# Shaping a minibinder against the ISHwa14 transposase

The starting design is a 63-residue minibinder with two helices, and it has no reliably predicted position on its target, the ISH11-type transposase ISHwa14 from Halococcus salifodinae.

Target sequence: MQLLDSVGLYGDRFAFDSTHLPCSQTDPDGVWMWESASEEWVYGYGLLVAVDCASDLPAGAVVVQRKQHPETATLECFERLVENTDVTMVLGDSAFDTLEFHDRCVDRQILPVCTYNPRNTADPLDIVFRIEDITEESGVQLDRGKLQDAFDGRIAVERFFSTSKEDDRRLAFRVQGRQRVETHVGLVLIDRLLTALANRLDDPTANLRKAKPW

Starting binder sequence: HDEFQKMAKRLLKSVNELIERVERGEGSPETDRKVLRELYDIRDEILELIEEDEEEEERRRRR

The predicted pose of the binder on its target:
Amino acid sequence: MQLLDSVGLYGDRFAFDSTHLPCSQTDPDGVWMWESASEEWVYGYGLLVAVDCASDLPAGAVVVQRKQHPETATLECFERLVENTDVTMVLGDSAFDTLEFHDRCVDRQILPVCTYNPRNTADPLDIVFRIEDITEESGVQLDRGKLQDAFDGRIAVERFFSTSKEDDRRLAFRVQGRQRVETHVGLVLIDRLLTALANRLDDPTANLRKAKPW
Amino acid sequence: HDEFQKMAKRLLKSVNELIERVERGEGSPETDRKVLRELYDIRDEILELIEEDEEEEERRRRR
Repeated sequence: MQLLDSVGLYGDRFAFDSTHLPCSQTDPDGVWMWESASEEWVYGYGLLVAVDCASDLPAGAVVVQRKQHPETATLECFERLVENTDVTMVLGDSAFDTLEFHDRCVDRQILPVCTYNPRNTADPLDIVFRIEDITEESGVQLDRGKLQDAFDGRIAVERFFSTSKEDDRRLAFRVQGRQRVETHVGLVLIDRLLTALANRLDDPTANLRKAKPW
Repeated sequence: HDEFQKMAKRLLKSVNELIERVERGEGSPETDRKVLRELYDIRDEILELIEEDEEEEERRRRR
């Protein structure tokens, strides 16, 4: 969904995260997944999203049929994001702290800011070392204060999930089958983008990224 | 299928209403042209998703 990049609604910093989408046990495509927060098994799908940190608008989503989103889904979502936006920074939790993802970001001159993953390193300070390595390769300088400010942008994904799963419940769907889940997720993303566009029409001066006179 | 169609039809109605608002000139001419292009693209995407759902429903009936 690259429909709104031409009108400047997206910023340049995006957060990746995933959630579980419960479904009926009669759906043959669902899978059992462990939900750590509730300490119970959930039958359904995984959903990986990229969300604009400035606007809370979604910029991409991948439906997965696994307990954890696979790295291929992360890379698919990332490449689509790069193709359709002016992304310069991506944020993630420890699930995104992998060498392949970091290498892919650096290859595109995009700064990955992810929390420490002990499976990849032995030291809880490794996120700082990773930033230093990428700074040297990319030329982007961050200190600890700027790192924390950048990382706080991940709240945008949490707000997107809360809105879509709990407040308006559009991701609490009743459709069955992988393909129908994918199309329903697509409609939810379109709904959020249409709402943002309508709000811009009502107040074109509010929070516009590229609304400069020519 | 029925839940998908309800949502898709609601979105299609919403995008058509936004198109009418823009065509009535609610905004600058240059901004309106860019927004109208995006609205047409969104409408086309919704129609494509509807078509994909109908093709999937047809495949399920054949199974």

Every structure and binding effect described here is computed rather than measured. Substitutions are always in the binder, and each variant is built from and compared with the reference, the best design so far.

## 1. M7Y+E56Y

Would M7Y+E56Y likely compromise the binder's hold on the target? Unlikely; the predicted hold tightens greatly, and this variant becomes the reference.

The binder now settles into a definite position. Tyr7, in its first helix, lies against target His184, Leu187 and Asp191 and hydrogen-bonds to that aspartate. Tyr56, in its second helix, rests on target Gln179 and Arg180. Tyrosine suits such mixed surfaces by pairing a broad ring with a polar hydroxyl, though this variant cannot apportion the credit between the substitutions.

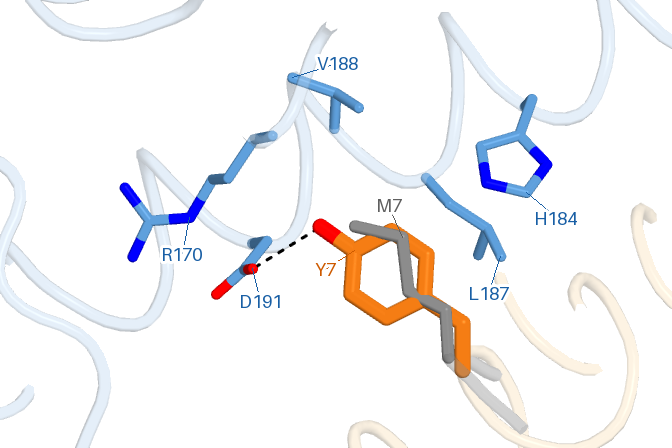
M7Y, with the old side chain gray and the new one orange, near target His184, Leu187 and Asp191 in blue. In every panel, a dashed line is a polar contact in that particular model; some don't hold up in repeat predictions, and the text doesn't count them.

## 2. G27F

Would G27F make a stronger or a weaker candidate for binding? Neither; it is predicted to be about equivalent, so the reference stands.

Gly27, in the binder's loop, has no lasting target contact. Phenylalanine reaches target Leu201, while binder Tyr7 loses its packing against target His184. The gain and loss may offset each other.

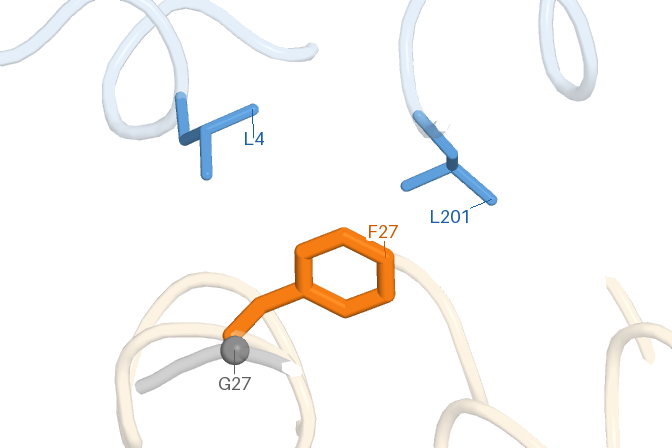
G27F with target Leu4 and Leu201.

## 3. Y7W+I42L+Y56F

Would Y7W+I42L+Y56F bind less well than the reference? Yes, far less well by prediction, and it is discarded.

The binder can no longer be placed reliably. In the reference, its Tyr7 hydrogen-bonds to target Asp191, Ile42 meets target Leu194, and Tyr56 meets target Gln179 and Arg180. The substitutions look conservative, but they remove both hydroxyls, enlarge a ring and move a branch point. Any of these could contribute.

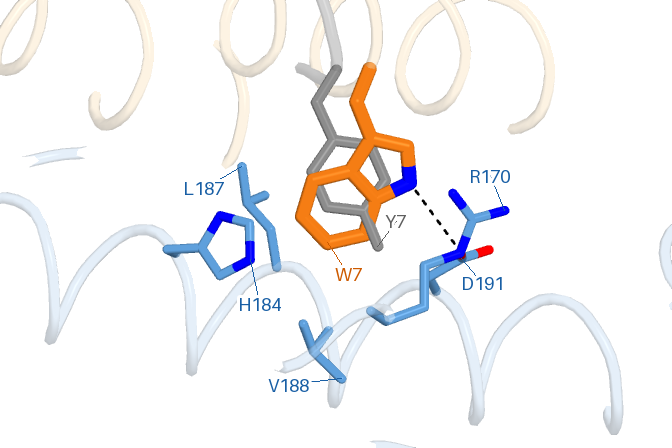
Y7W with target His184, Leu187 and Asp191.

## 4. Y7L+D53E+R59Q

In which direction does Y7L+D53E+R59Q shift affinity? Downward; predicted affinity drops, and the reference stays.

Binder Leu7 keeps only target Leu187 from the tyrosine's partners, and the binder's Phe4 and Ala8 also lose packing. On the second helix, Glu53 preserves the salt bridge to target Arg180, but Gln59 gives up arginine's hydrogen bond to target Gln179. A new salt bridge from binder Glu3 to target Arg174 apparently cannot compensate. The smaller side chain at position 7 is a plausible cause, though it is not isolated here.

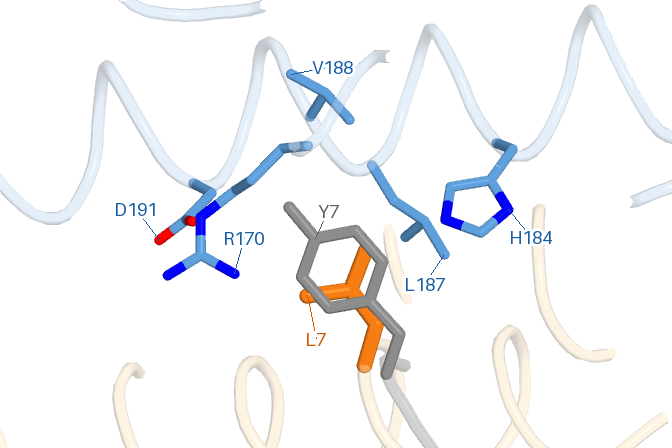
Y7L with target His184, Leu187 and Asp191.

## 5. Y7F

Is Y7F beneficial, detrimental or neutral? Detrimental to predicted binding, so tyrosine stays.

Binder Phe7 still lies against target His184, Leu187 and Asp191, and adds target Arg170 and Val188, but it cannot form the hydrogen bond. Binder Arg10 also comes near the like-charged target Arg170. Since the hydroxyl is all that is removed, its bond to the aspartate seems to supply something that ring packing does not replace.

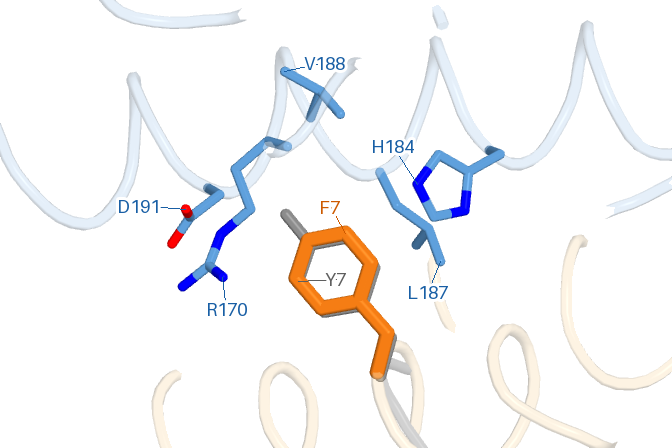
Y7F with target Arg170, His184, Leu187, Val188 and Asp191.

## 6. E38A+Y56R

Is E38A+Y56R a stronger or weaker binder than the reference? Neither; it is modelled as about on par and is not adopted.

On the binder's second helix, Ala38 trades glutamate's hydrogen bond to target Ser6 for packing against target Leu3. Binder Arg56 still meets target Gln179 but puts a positive charge beside target Arg180, which loses its salt bridge to binder Asp53. Hydrogen bonds to target Gln179 also disappear. New nonpolar contacts, including binder Val22 on target Leu201, may balance these losses.

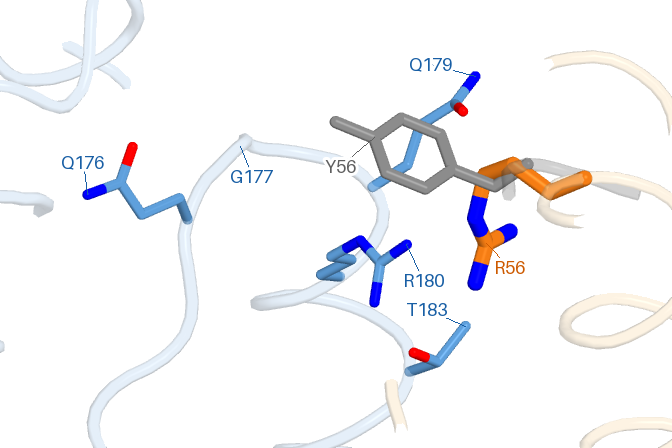
Y56R with target Gln179, Arg180 and Thr183.

## 7. Y7R+V35I

Would Y7R+V35I likely compromise the binder's hold? Yes, the computed hold weakens, and neither substitution is kept.

Arginine could in principle pair with target Asp191, yet binder Arg7 only grazes it, along with target Leu187 and Arg170, whose positive charge may repel it. On the second helix, Ile35 brushes target Val7 as valine does, but loses a faint contact with target Leu201. Losing the tyrosine's ring and hydrogen bond seems the likelier cause, although the effects are not separated.

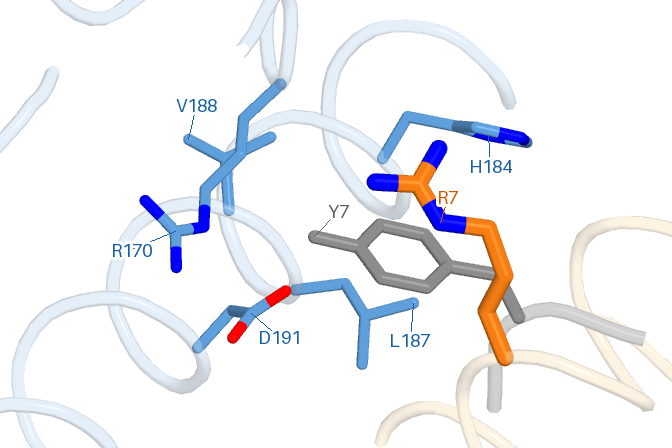
Y7R with target Arg170, Leu187 and Asp191.

## 8. E3R+Y7E

Would E3R+Y7E make a stronger or a weaker candidate? Weaker, the prediction suggests, leaving the reference in place.

Near the start of the binder's first helix, Arg3 loses glutamate's light contacts with target Arg174 and His184. Binder Glu7 retains only a glancing touch on target Leu187. Each may face a like charge on the target, Arg174 for the arginine and Asp191 for the glutamate, and the tyrosine's hydrogen bond is again missing.

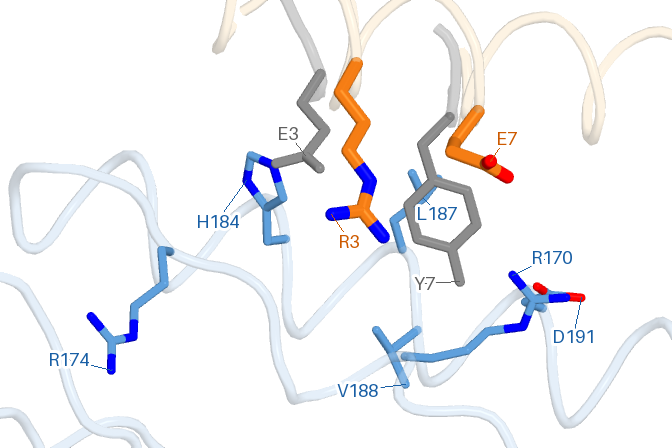
E3R+Y7E with target Arg174, His184, Leu187 and Asp191.

## 9. E45A

Would E45A bind less well than the reference? No, it is expected to bind about as well, and the reference is unchanged.

Both glutamate and alanine at this second-helix position lie against target Ile190, suggesting that the carboxylate adds little. Binder Leu49 loses contact with target Thr183, and binder Glu52 loses a backbone hydrogen bond with target Gln179, at no evident cost.

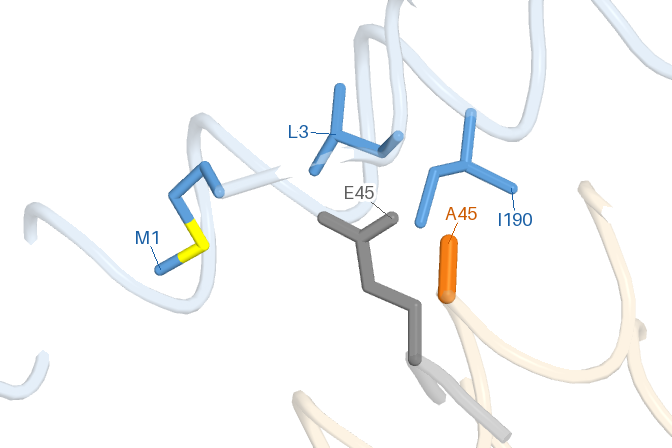
E45A with target Met1, Leu3 and Ile190.

## 10. A8G

Which way does A8G move affinity? Neither way; predicted affinity is about unchanged, and alanine stays.

Removing this methyl group from the binder's first helix reduces packing against target Leu187 to a faint touch, while binder Val22 gains contact with target Leu201. Glycine generally destabilizes helices, but here it seems tolerated, perhaps because the alanine's contact is a minor one.

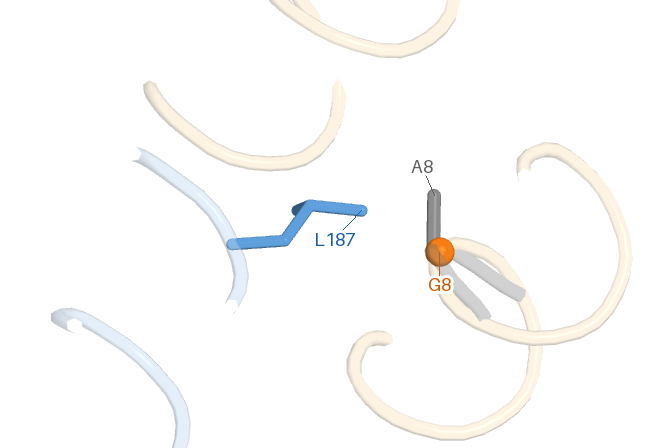
A8G with target Leu187.

## 11. V35L

Is V35L best called beneficial, detrimental or neutral? Neutral for predicted binding, so it is not carried forward.

Binder Val35 only skims target Val7 and Leu201. The longer leucine settles against the former and leaves the latter. Firming up one small hydrophobic contact at the expense of another appears to gain little.

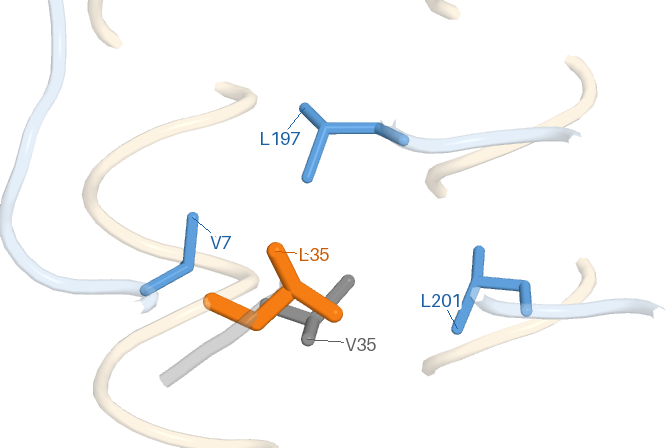
V35L with target Val7, Leu197 and Leu201.

## 12. I42P

Is the I42P variant a stronger or weaker binder than the reference? Weaker, as modelled, and isoleucine stays.

Binder Pro42 keeps isoleucine's contact with target Leu194 and adds target Leu4, while binder Ile46 gains target Leu187. Despite a lost backbone hydrogen bond at binder Glu52, the contacts do not readily explain the drop. Proline lacks a backbone amide hydrogen and may distort the middle of the second helix.

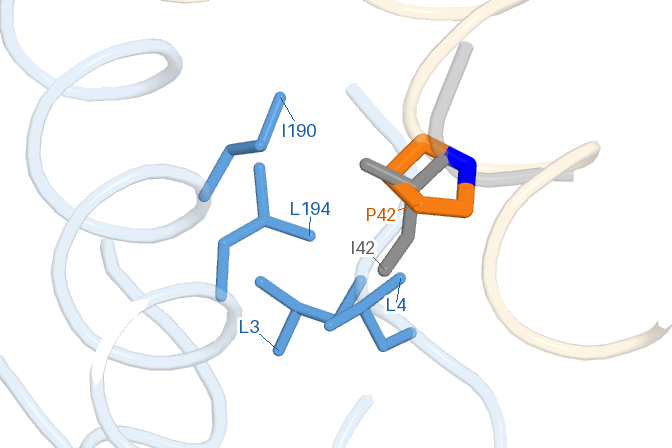
I42P with target Leu4, Ile190 and Leu194.

## 13. L11R+L39R

Would L11R+L39R likely compromise the hold on the target? Yes, the predicted hold is far weaker, and the variant is dropped.

In the reference, first-helix Leu11 lies against target Leu187 and Asp191, and second-helix Leu39 against target Leu197. With both arginines, no dependable binding position emerges. Burying charges against a largely hydrophobic surface is probably too costly, though either substitution could dominate.

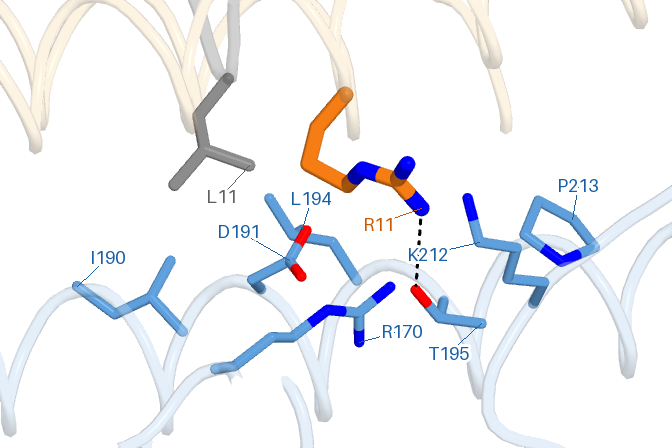
L11R with target Ile190, Asp191 and Leu194.

## 14. E38D

Would E38D make a stronger or a weaker candidate? Stronger, by prediction, and it becomes the reference.

Binder Asp38 keeps glutamate's hydrogen bond to target Ser6 and adds packing against target Leu4. With the same charge on a shorter side chain, it may fit more snugly against the target's N-terminal segment. Alanine here, alongside Y56R, made little difference, which fits a gain from geometry more than a strict need for charge.

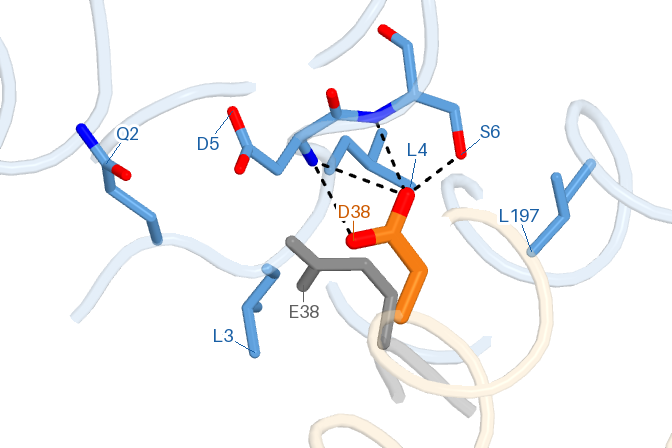
E38D with target Leu3, Leu4 and Ser6.

## 15. F4L

Would F4L bind less well than the reference? No, it is predicted to bind better and takes over as the reference.

In the binder's first helix, Phe4 contacts target Thr183, His184 and Leu187. Leucine keeps these and adds target Val175 and Arg180, so its smaller, branched shape may nestle in better than a flat ring. Elsewhere, binder Leu11 replaces binder Leu18 against target Leu194, and binder Glu52 loses its backbone hydrogen bond.

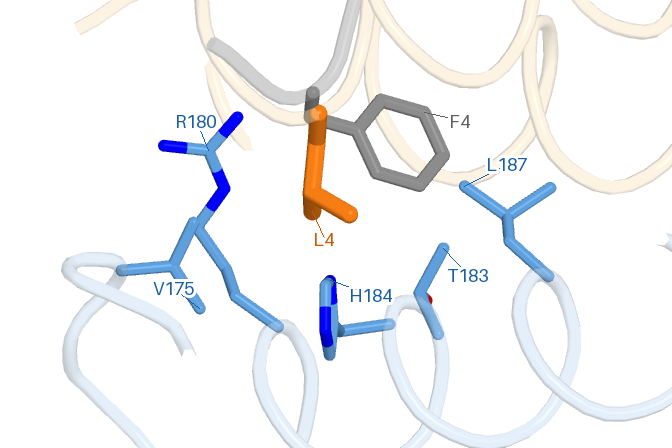
F4L with target Val175, Arg180, Thr183, His184 and Leu187.

## 16. S14M+E26A+L49V

In which direction does S14M+E26A+L49V shift affinity? Upward; predicted affinity rises, and all three substitutions enter the reference.

In the binder's first helix, Ser14 meets only target Trp214, whereas methionine also reaches target Leu194 and Thr195. Loop residue Ala26 grazes target Leu201, where glutamate has no stable contact, and second-helix Val49 keeps leucine's partners, target Thr183 and Leu187. Other contacts shift both ways: binder Tyr7 gains target Val188, for example, while binder Tyr56 loses target Gln179. Methionine's flexible, nonpolar reach is an appealing explanation, but no variant tests it alone.

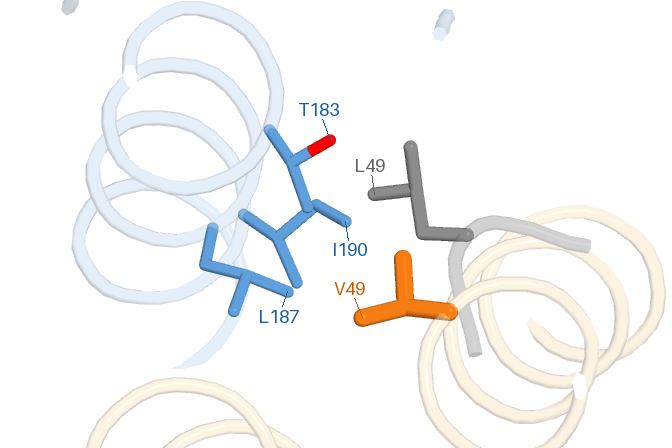
L49V with target Thr183, Leu187 and Ile190.

## 17. L39F

Is L39F beneficial, detrimental or neutral? Detrimental to computed binding, so leucine stays.

Binder Phe39 keeps the contact with target Leu197 and adds target Leu194, but nearby binder Ile42 loses target Met1 and Leu3. The ring may crowd this region and ease its neighbour away from the target's N-terminus, outweighing packing gained elsewhere.

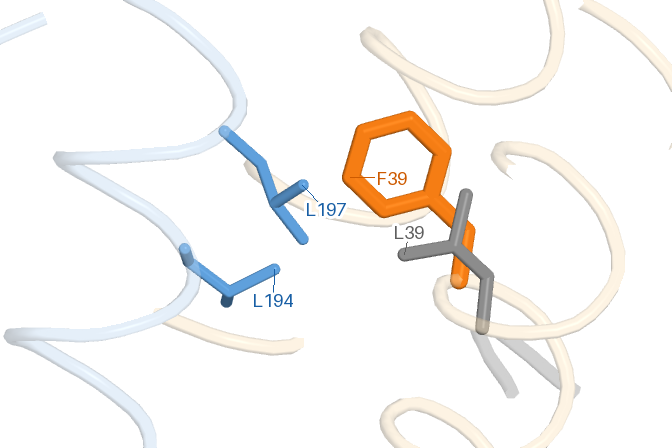
L39F with target Leu194 and Leu197.

## What this target wants from a binder

The best design is variant 16, carrying F4L+M7Y+S14M+E26A+E38D+L49V+E56Y. It is predicted to bind far better than the start, with a confidently modelled interface.

Final binder sequence: HDELQKYAKRLLKMVNELIERVERGAGSPETDRKVLRDLYDIRDEILEVIEEDEEYEERRRRR

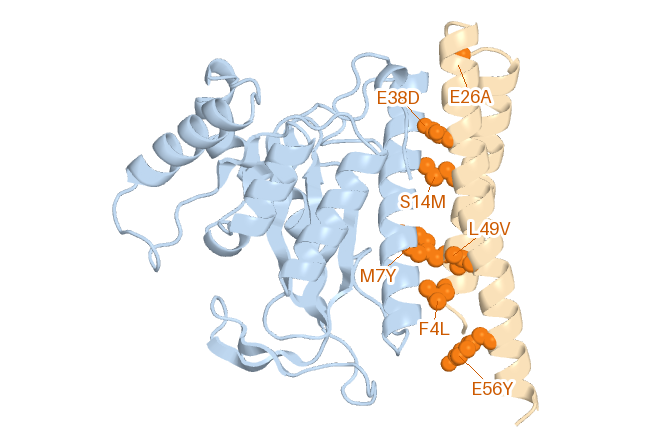
The final complex, with the target pale blue, the binder pale orange and side chains that differ from the start as orange spheres.

The predictions favor a mostly nonpolar face laid along the target helix that bears Leu187, Ile190, Leu194 and Leu197. On the binder's first helix, the clearest preference is tyrosine at position 7, whose ring packs while its hydroxyl bonds to target Asp191. Every variant replacing it fares worse, though only Y7F tests this alone. Leucine is favored over phenylalanine at position 4, and binder Leu11, Met14 and Leu18 extend the face toward target Trp214.

On the binder's second helix, the predictions favor a short aspartate at position 38, which in the final model hydrogen-bonds to the backbone of target Leu4, and aliphatic side chains at 39 and 42. Binder Val49 and Tyr56 continue the packing. Salt bridges join binder Asp2 and Asp53 to target Arg180, binder Arg10 to target Asp191, and binder Arg21 to target Asp202, although their individual worth is untested.

The substitutions tried at binder positions 8, 27, 35 and 45 change little on their own. The predictions argue against proline at 42, phenylalanine at 39, arginines together at 11 and 39, and giving up the hydroxyl at 7.